Student: The target is a CheY-like chemotaxis protein from Alphaproteobacteria, with this sequence: MLVVEDEPILRLDAISMVEKAGFEAVEALSSADAIRLLEERLDIRLVYMDLDMPRSRKGIEIAAAIRKRWPPIEIILTAAYFTRESVELPERAEFYPKPVDHVEIVGAMRRLMDREAAKPV

The starting minibinder is: MTAKERRINRLIRLMLAIFDRLFDLHEERMRELAARGDEEGMRREVERFVRVMARRARQHFGQIDAEARQ

Here is the predicted structure of the unmutated complex.
């Protein structure tokens, strides 16, 4: 599972949630780093991305590009500055405002990863 | 320091990191609007930012209070 977050305190918190959900965290410190990792790693099935990254390309545009290029990959977006109403979410992406609720996010991660497992029936 | 105190300290550090980034993004937006001469947009951004800050503060302190009661 890919975590896209440049702030070290927020990044460690996200890693703890991924690990609590039962998955391995792969870290990206920028949108560009995230794209490179997605090109290199075929085993990434979910992206957890912070939209509040200053001096970065607009995170919502990167999320849309990921959806278009890797359609099966699930996308979780989080933000405090941007509101759900201020962004156009890619298809099937989920948005969680900060401060995140760990129980809610861990549940979402498990549900979305299980969605992939359940679909091939 | 107790396990509870460590968890509360972590929540405070998260809050401070989030608020620091909120101010950075707000300043970035204000500079963009000022560069365009968009005075009404600047007023709207300030009003929006105050509401966002108030809501985020209530949510953060709610998490801290909940942890303190455990």
């Amino acid at each position: 599972m890919l975590v896209v977050e440049d702030e070290p305190i927020l990044r460690l918190d996200a890693i703890s949630m991924v690990e609590k959900a039962g998955f391995e965290a792969v870290e990206a410190l920028s949108s560009a780093d995230a794209i490179r990792l997605l090109e290199e790693r075929l085993d990434i099935r979910l992206v957890y991305m912070d939209l509040d990254m200053p001096r970065s390309r607009k995170g919502i545009e990167i999320a849309a590009a990921i959806r278009k290029r890797w359609p099966p990959i699930e996308i979780i977006l989080t933000a405090a500055y941007f509101t759900r109403e201020s962004v156009e979410l890619p298809e099937r992406a989920e948005f969680y405002p900060k401060p995140v609720d760990h129980v809610e996010i861990v549940g979402a991660m498990r549900r979305l990863m299980d969605r992939e497992a359940a679909k091939p029936v | 320091m107790t396990a509870k105190e460590r968890r509360i300290n972590r929540l405070i550090r998260l809050m401070l990191a989030i608020f620091d980034r909120l101010f950075d993004l707000h300043e970035e937006r204000m500079r963009e609007l000022a560069a365009r001469g968009d005075e009404e947009g600047m007023r709207r951004e300030v009003e929006r930012f105050v509401r966002v800050m108030a809501r985020r503060a209530r949510q953060h302190f709610g998490q801290i209070d909940a942890e303190a009661r455990q």

Where do they meet?

Tutor: The binder's two helices cover target helix residues I9, L10 and D13, and loops carrying E7, D52, P54, A80, Y81, K98 and P99. The structures are computed, and every effect comes from comparing predicted interfaces, with nothing measured. Each mutant is judged against the template, meaning the best design so far.

Student: Does L25K enhance binding to the target?

Tutor: No, predicted binding falls sharply. L25, in the binder's first helix, lies against target D52 and Y81, whereas the lysine mutant cannot be placed reliably. Although D52 offers an opposite charge, burying a lysine beside the aromatic ring probably costs too much.

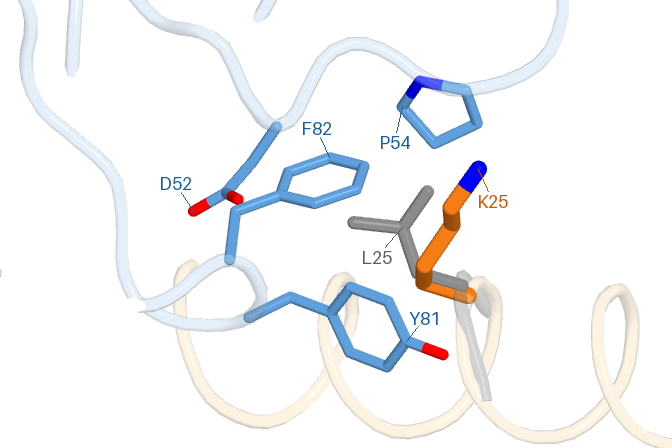
L25K overlaid on the template's pose near target D52 and Y81, with the old side chain gray, the new one orange and target residues blue. Here and below, any dashes link polar atoms that lie close in one sampled model; the text counts only contacts that most of the models share.

Student: How is binding affected by F23S, R56Q, A57S and H60Y together?

Tutor: Very negatively in the prediction, with no dependable docking. In the binder's second helix, R56 hydrogen bonds to the backbone of target A80 and K98, and H60 rests on target P99. F23 and A57 have no stable target contact, though making them polar might weaken the binder's fold. No single edit can be blamed.

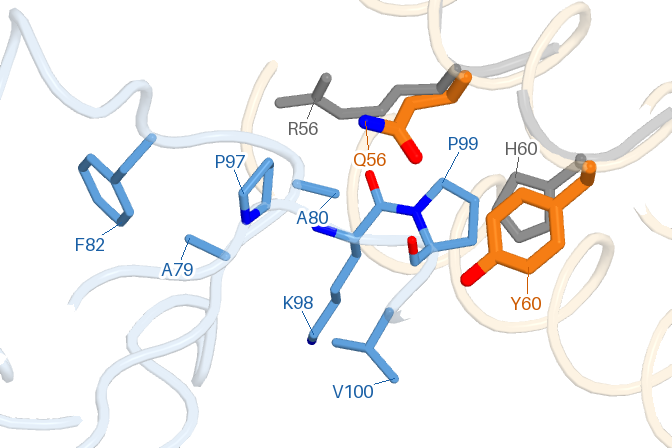
R56Q and H60Y overlaid on the template's pose near target A80, K98 and P99.

Student: Is the combination L14G, L22Y, Q59H and H60L expected to increase affinity?

Tutor: No, a large decrease is expected, and the binding mode becomes uncertain. Binder L14 covers target I9, L10 and D13, L22 meets A80 and Y81, and Q59 and H60 touch P99. Glycine removes a greasy side chain and loosens a helix, while tyrosine may crowd position 22, but these effects aren't separated.

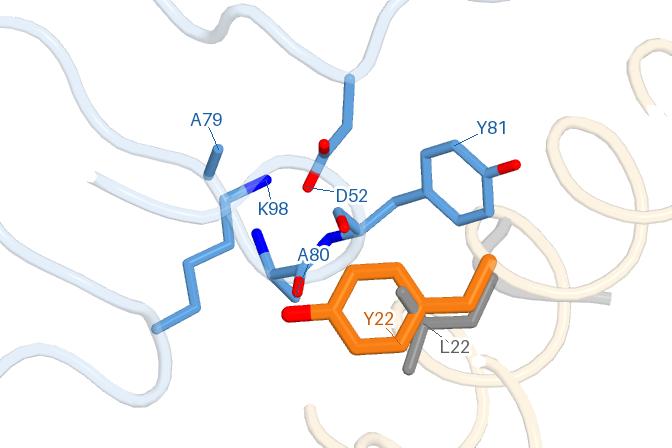
L22Y overlaid on the template's pose near target A80 and Y81.

Student: Following E28P, how does the binder compare with the template?

Tutor: It is predicted to bind far worse. Binder E28 only grazes target P54 and R55, yet the mutant has no convincing placement. Proline lacks the backbone hydrogen that a helix needs, so it probably distorts the first helix close to L25.

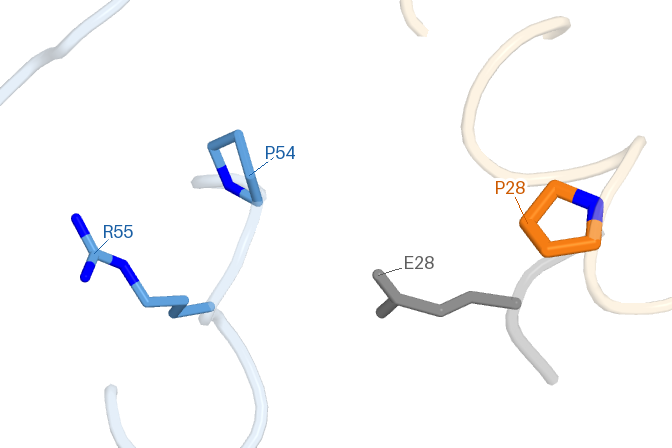
E28P beside target P54 and R55.

Student: Do A17G, L25M, F49Y and R56A make the binder stick better?

Tutor: No, they make modelled binding much worse, leaving no trustworthy complex. Binder A17 sits against target I9 and L10, L25 and F49 both touch Y81, and R56 bonds to the target backbone. Alanine cannot make those side-chain bonds and glycine may soften the helix, although any of the edits could contribute.

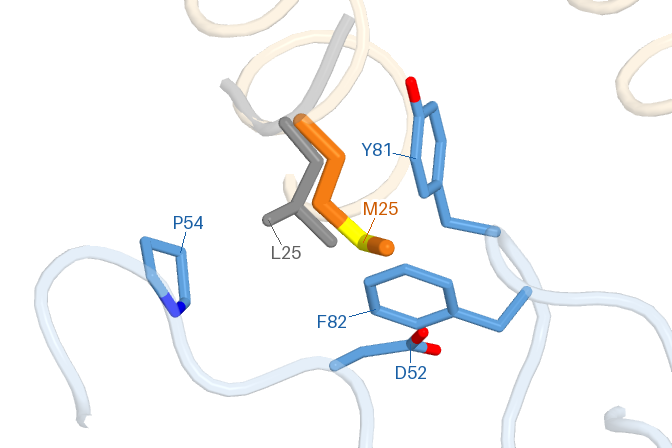
L25M overlaid on the template's pose near target D52 and Y81.

Student: Tell me whether L25Y improves affinity.

Tutor: No, predicted affinity drops steeply. Tyrosine keeps leucine's contacts with target D52 and Y81 and reaches M53, R57 and F82, while binder F49 loses touch with Y81. Touching more of the target evidently needn't help. Taken with the lysine result, this suggests that the spot suits a moderately sized, nonpolar side chain.

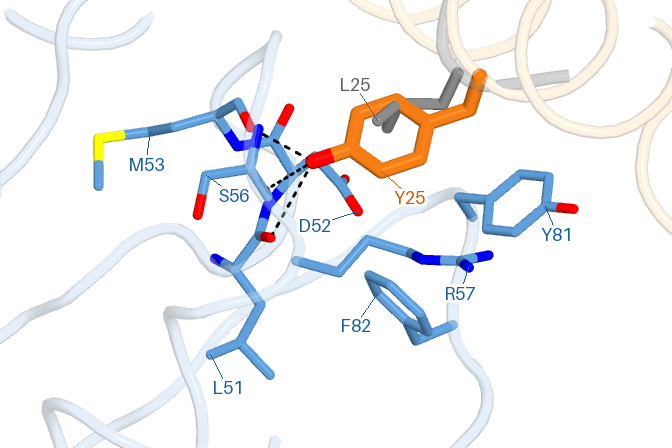
L25Y among target D52, M53, R57, Y81 and F82.

Student: Does R56Q on its own enhance binding?

Tutor: Yes, it enhances predicted binding, and this mutant becomes the template. Glutamine still lies against target A80 and hydrogen bonds to the K98 backbone, although the bond to the A80 backbone goes, as does binder F49's contact with Y81. A shorter, neutral donor may sit more comfortably near the positive K98. The same edit was in an earlier group that fared badly, which shows how companions can mask a useful change.

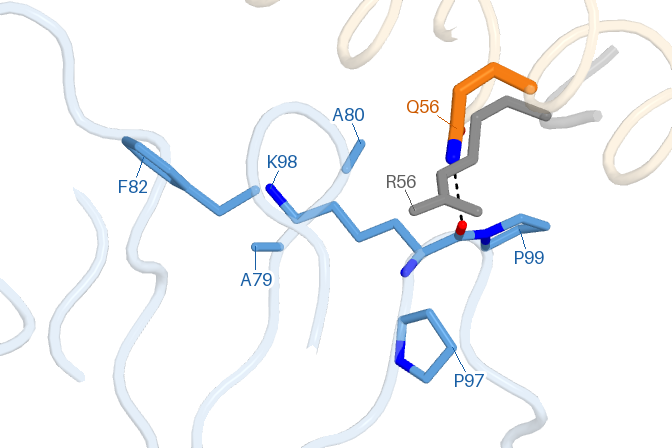
R56Q near target A80, K98 and P99.

Student: How is binding affected by Q56L?

Tutor: Negatively, according to the prediction, so glutamine stays. Leucine keeps the contact with target A80 but has no polar group to offer the K98 backbone. That lost hydrogen bond is the likely cost.

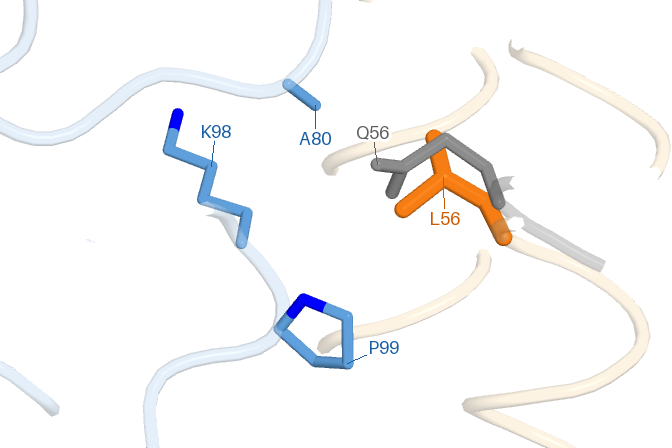
Q56L beside target A80, K98 and P99.

Student: Are L14S, R21Y, E28S and R55K expected to increase affinity?

Tutor: No, a large decrease is expected, with no credible docking. In the template, binder R21 forms salt bridges with target E5, D6 and D50 and lies against E7, D52 and P54. L14 touches target D13, while E28 and R55 only brush the target. A rigid ring at 21 may fit poorly and serine at 14 gives up packing, but neither is tested alone.

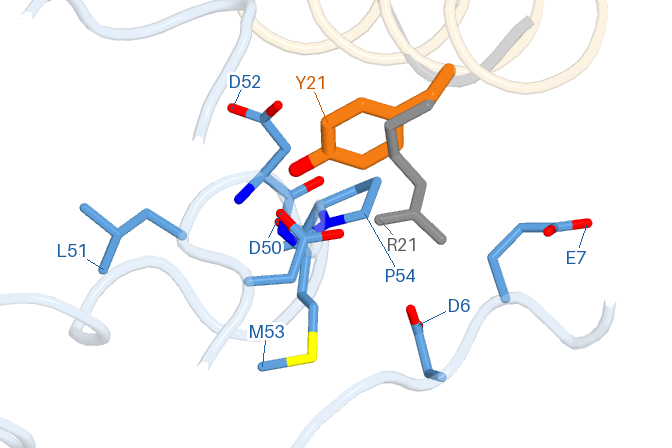
R21Y overlaid on the template's pose near target D6, E7, D50, D52 and P54.

Student: Following Q59N, how does the binder compare with the template?

Tutor: It is predicted to bind much worse, and its position on the target is unresolved. Binder Q59 leans on target P99. Asparagine is one carbon shorter and less suited to helices, which may matter, but that modest contact hardly explains so large a loss.

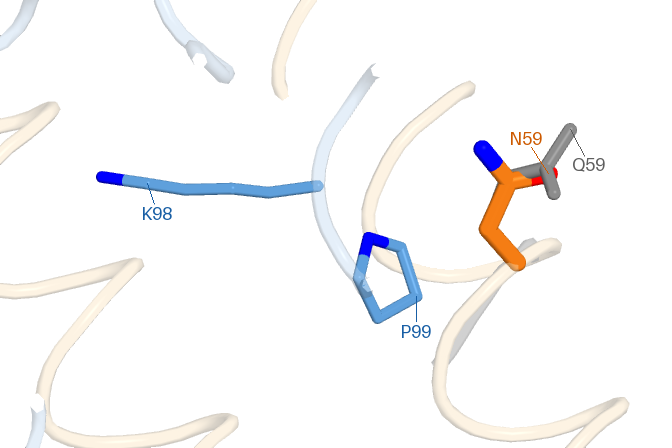
Q59N overlaid on the template's pose near target K98 and P99.

Student: Does R48H make the binder stick better?

Tutor: Yes, it improves modelled binding, and the template now carries H48 along with Q56. In the second helix, histidine keeps arginine's packing against target Y81 and the hydrogen bond to its backbone, but drops the bond to its side chain. Binder E45 gains packing on Y81, while binder E32 loses a salt bridge to target R57 and Q63 loses a bond to the V100 backbone. Perhaps a compact ring fits around the tyrosine better.

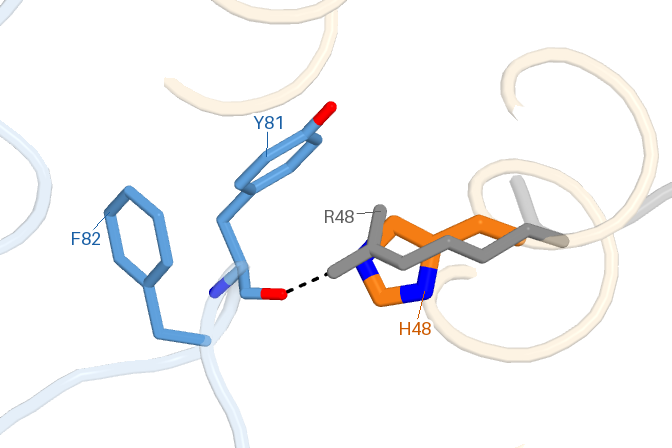
R48H beside target Y81 and F82.

Student: Tell me whether the reversal Q56R improves affinity now.

Tutor: No, predicted affinity drops sharply. Arginine bonds to the backbone of both target A80 and K98, where glutamine bonds only to K98. Binder Q63 regains its bond to target V100, and binder E28 loses one to the target R55 backbone. The added bonds don't account for the result, but it agrees with the idea that arginine's length or charge is unwelcome here.

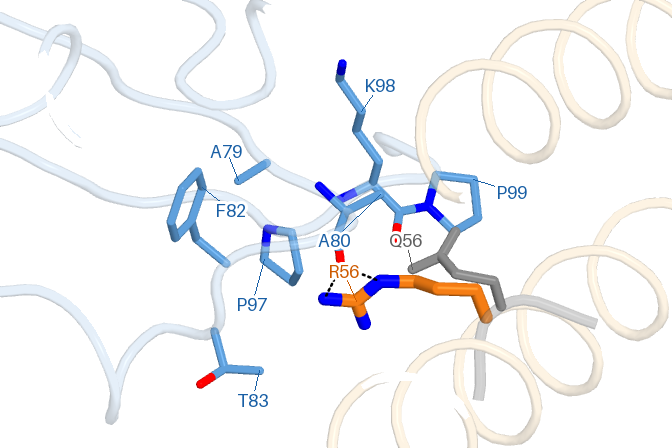
Q56R near target A80, K98 and P99.

Student: Does the mutant with R10Q, I18K, E45D and Q59E enhance binding?

Tutor: No, it greatly reduces predicted binding, and no reliable arrangement emerges. Binder R10 forms a salt bridge with target D13, I18 lies against L10 and K98, E45 hydrogen bonds to Y81, and Q59 touches P99. Lysine at 18 would bring like charges together, and glutamine at 10 cannot keep the salt bridge. Both are plausible costs, though neither is isolated.

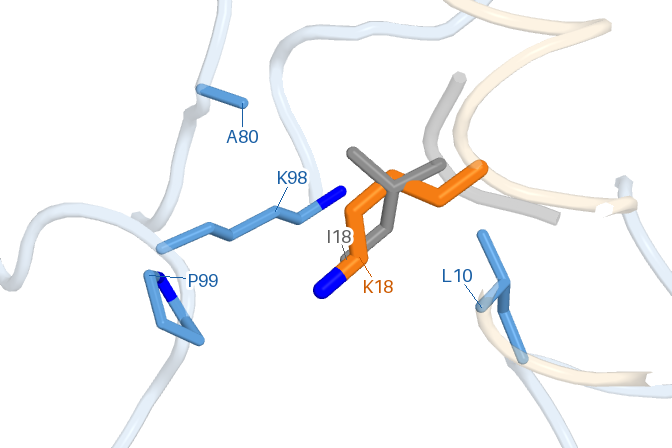
I18K near target L10, A80 and K98.

Student: How is binding affected by L11K, I18L, R21V and H60W?

Tutor: Positively in the prediction, and all four pass into the template. Binder position 11 has no lasting target contact either way. L18 keeps target K98 and trades L10 for A80, and W60 offers P99 a broader ring than histidine did. V21 still meets target E7, D52 and P54, but gives up arginine's salt bridges, its bond to the D52 backbone and its like-charge encounter with K98.

Elsewhere, binder H26, R29 and F49 come into contact with target Y81, and E28 loses its backbone bond to target R55. A smaller residue at 21 may let the binder settle around Y81, but the credit belongs to the group. In this setting, the salt bridges at 21 are dispensable.

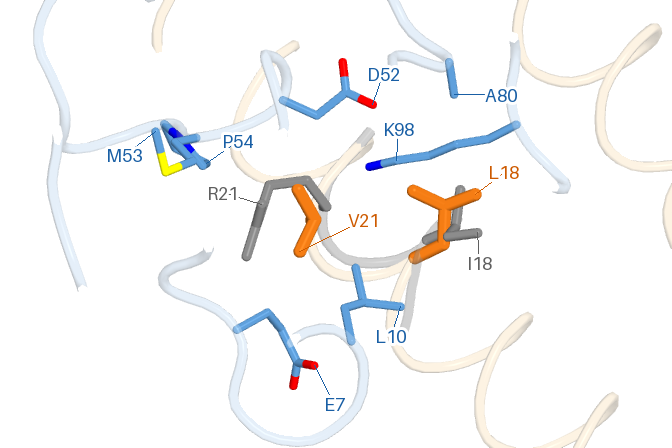
R21V and I18L near target E7, L10, D52, P54, A80 and K98.

Student: Is L18F expected to increase affinity?

Tutor: No, a large decrease is expected. Phenylalanine touches the same target residues as leucine, A80 and K98, but binder H26 loses contact with Y81. The larger ring may push the first helix out of its best position.

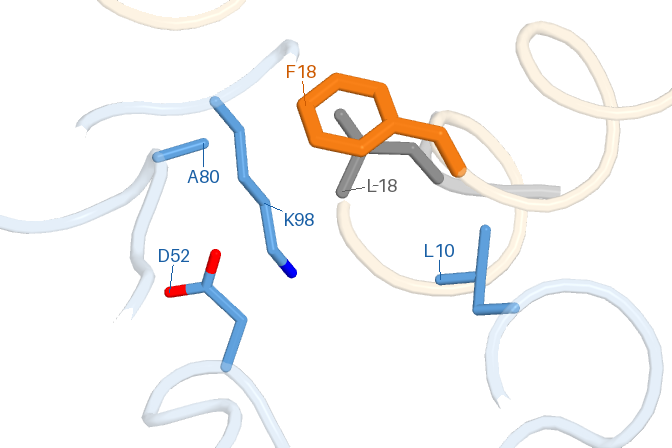
L18F near target A80 and K98.

Student: Following V46A, how does the binder compare with the template?

Tutor: It is predicted to bind comparably, so the template keeps valine. Neither residue at this second-helix position has a persistent target contact, which probably explains why trimming it matters little.

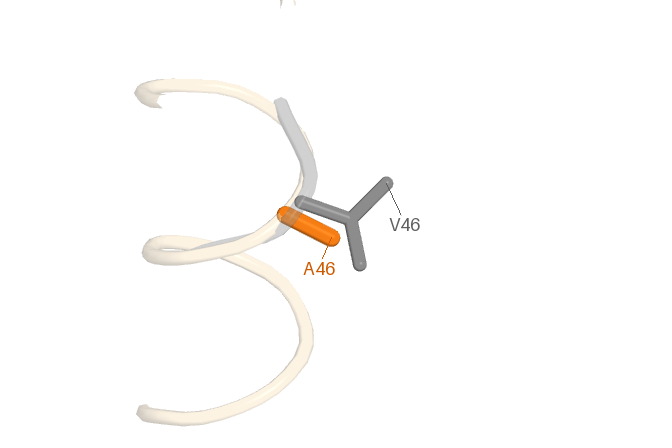
V46A, with no target residue close enough to be drawn.

Student: Which design is best overall, and what does this target want?

Tutor: The best carries L11K, I18L, R21V, R48H, R56Q and H60W. It has a confidently modelled interface and is predicted to bind far better than the start. Its sequence is: MTAKERRINRKIRLMLALFDVLFDLHEERMRELAARGDEEGMRREVEHFVRVMARQARQWFGQIDAEARQ

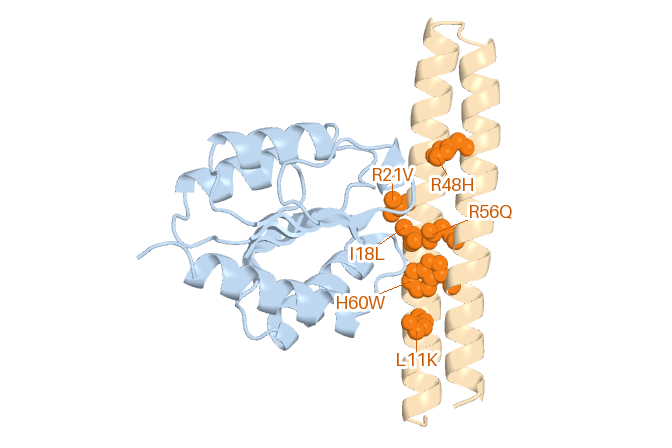
The final complex, with the target pale blue, the binder pale orange and side chains that differ from the start as orange spheres.

Tutor: The predictions favor a close fit around target Y81, supplied by binder L22, L25, H26, R29, E45, H48, F49 and V52. Position 25 does best with leucine among the residues tried, and 48 prefers histidine to arginine. Beside target A80 and K98, they favor leucine over phenylalanine at 18 and a neutral hydrogen-bond donor, glutamine, at 56.

Target P99 is met by binder Q59, W60 and Q63, with glutamine preferred to asparagine at 59. Binder V21 covers target E7, D52 and P54, although V21, W60 and L18 arrive only as part of a group. Binder L14 and A17 give nonpolar cover to target I9, and R10 pairs with D13.

The predictions argue against aromatic bulk at 18 or 25, lysine at 25, arginine or leucine at 56, and proline at 28 in the first helix. Overall, they favor side chains that fit the available space over larger ones that merely add contacts.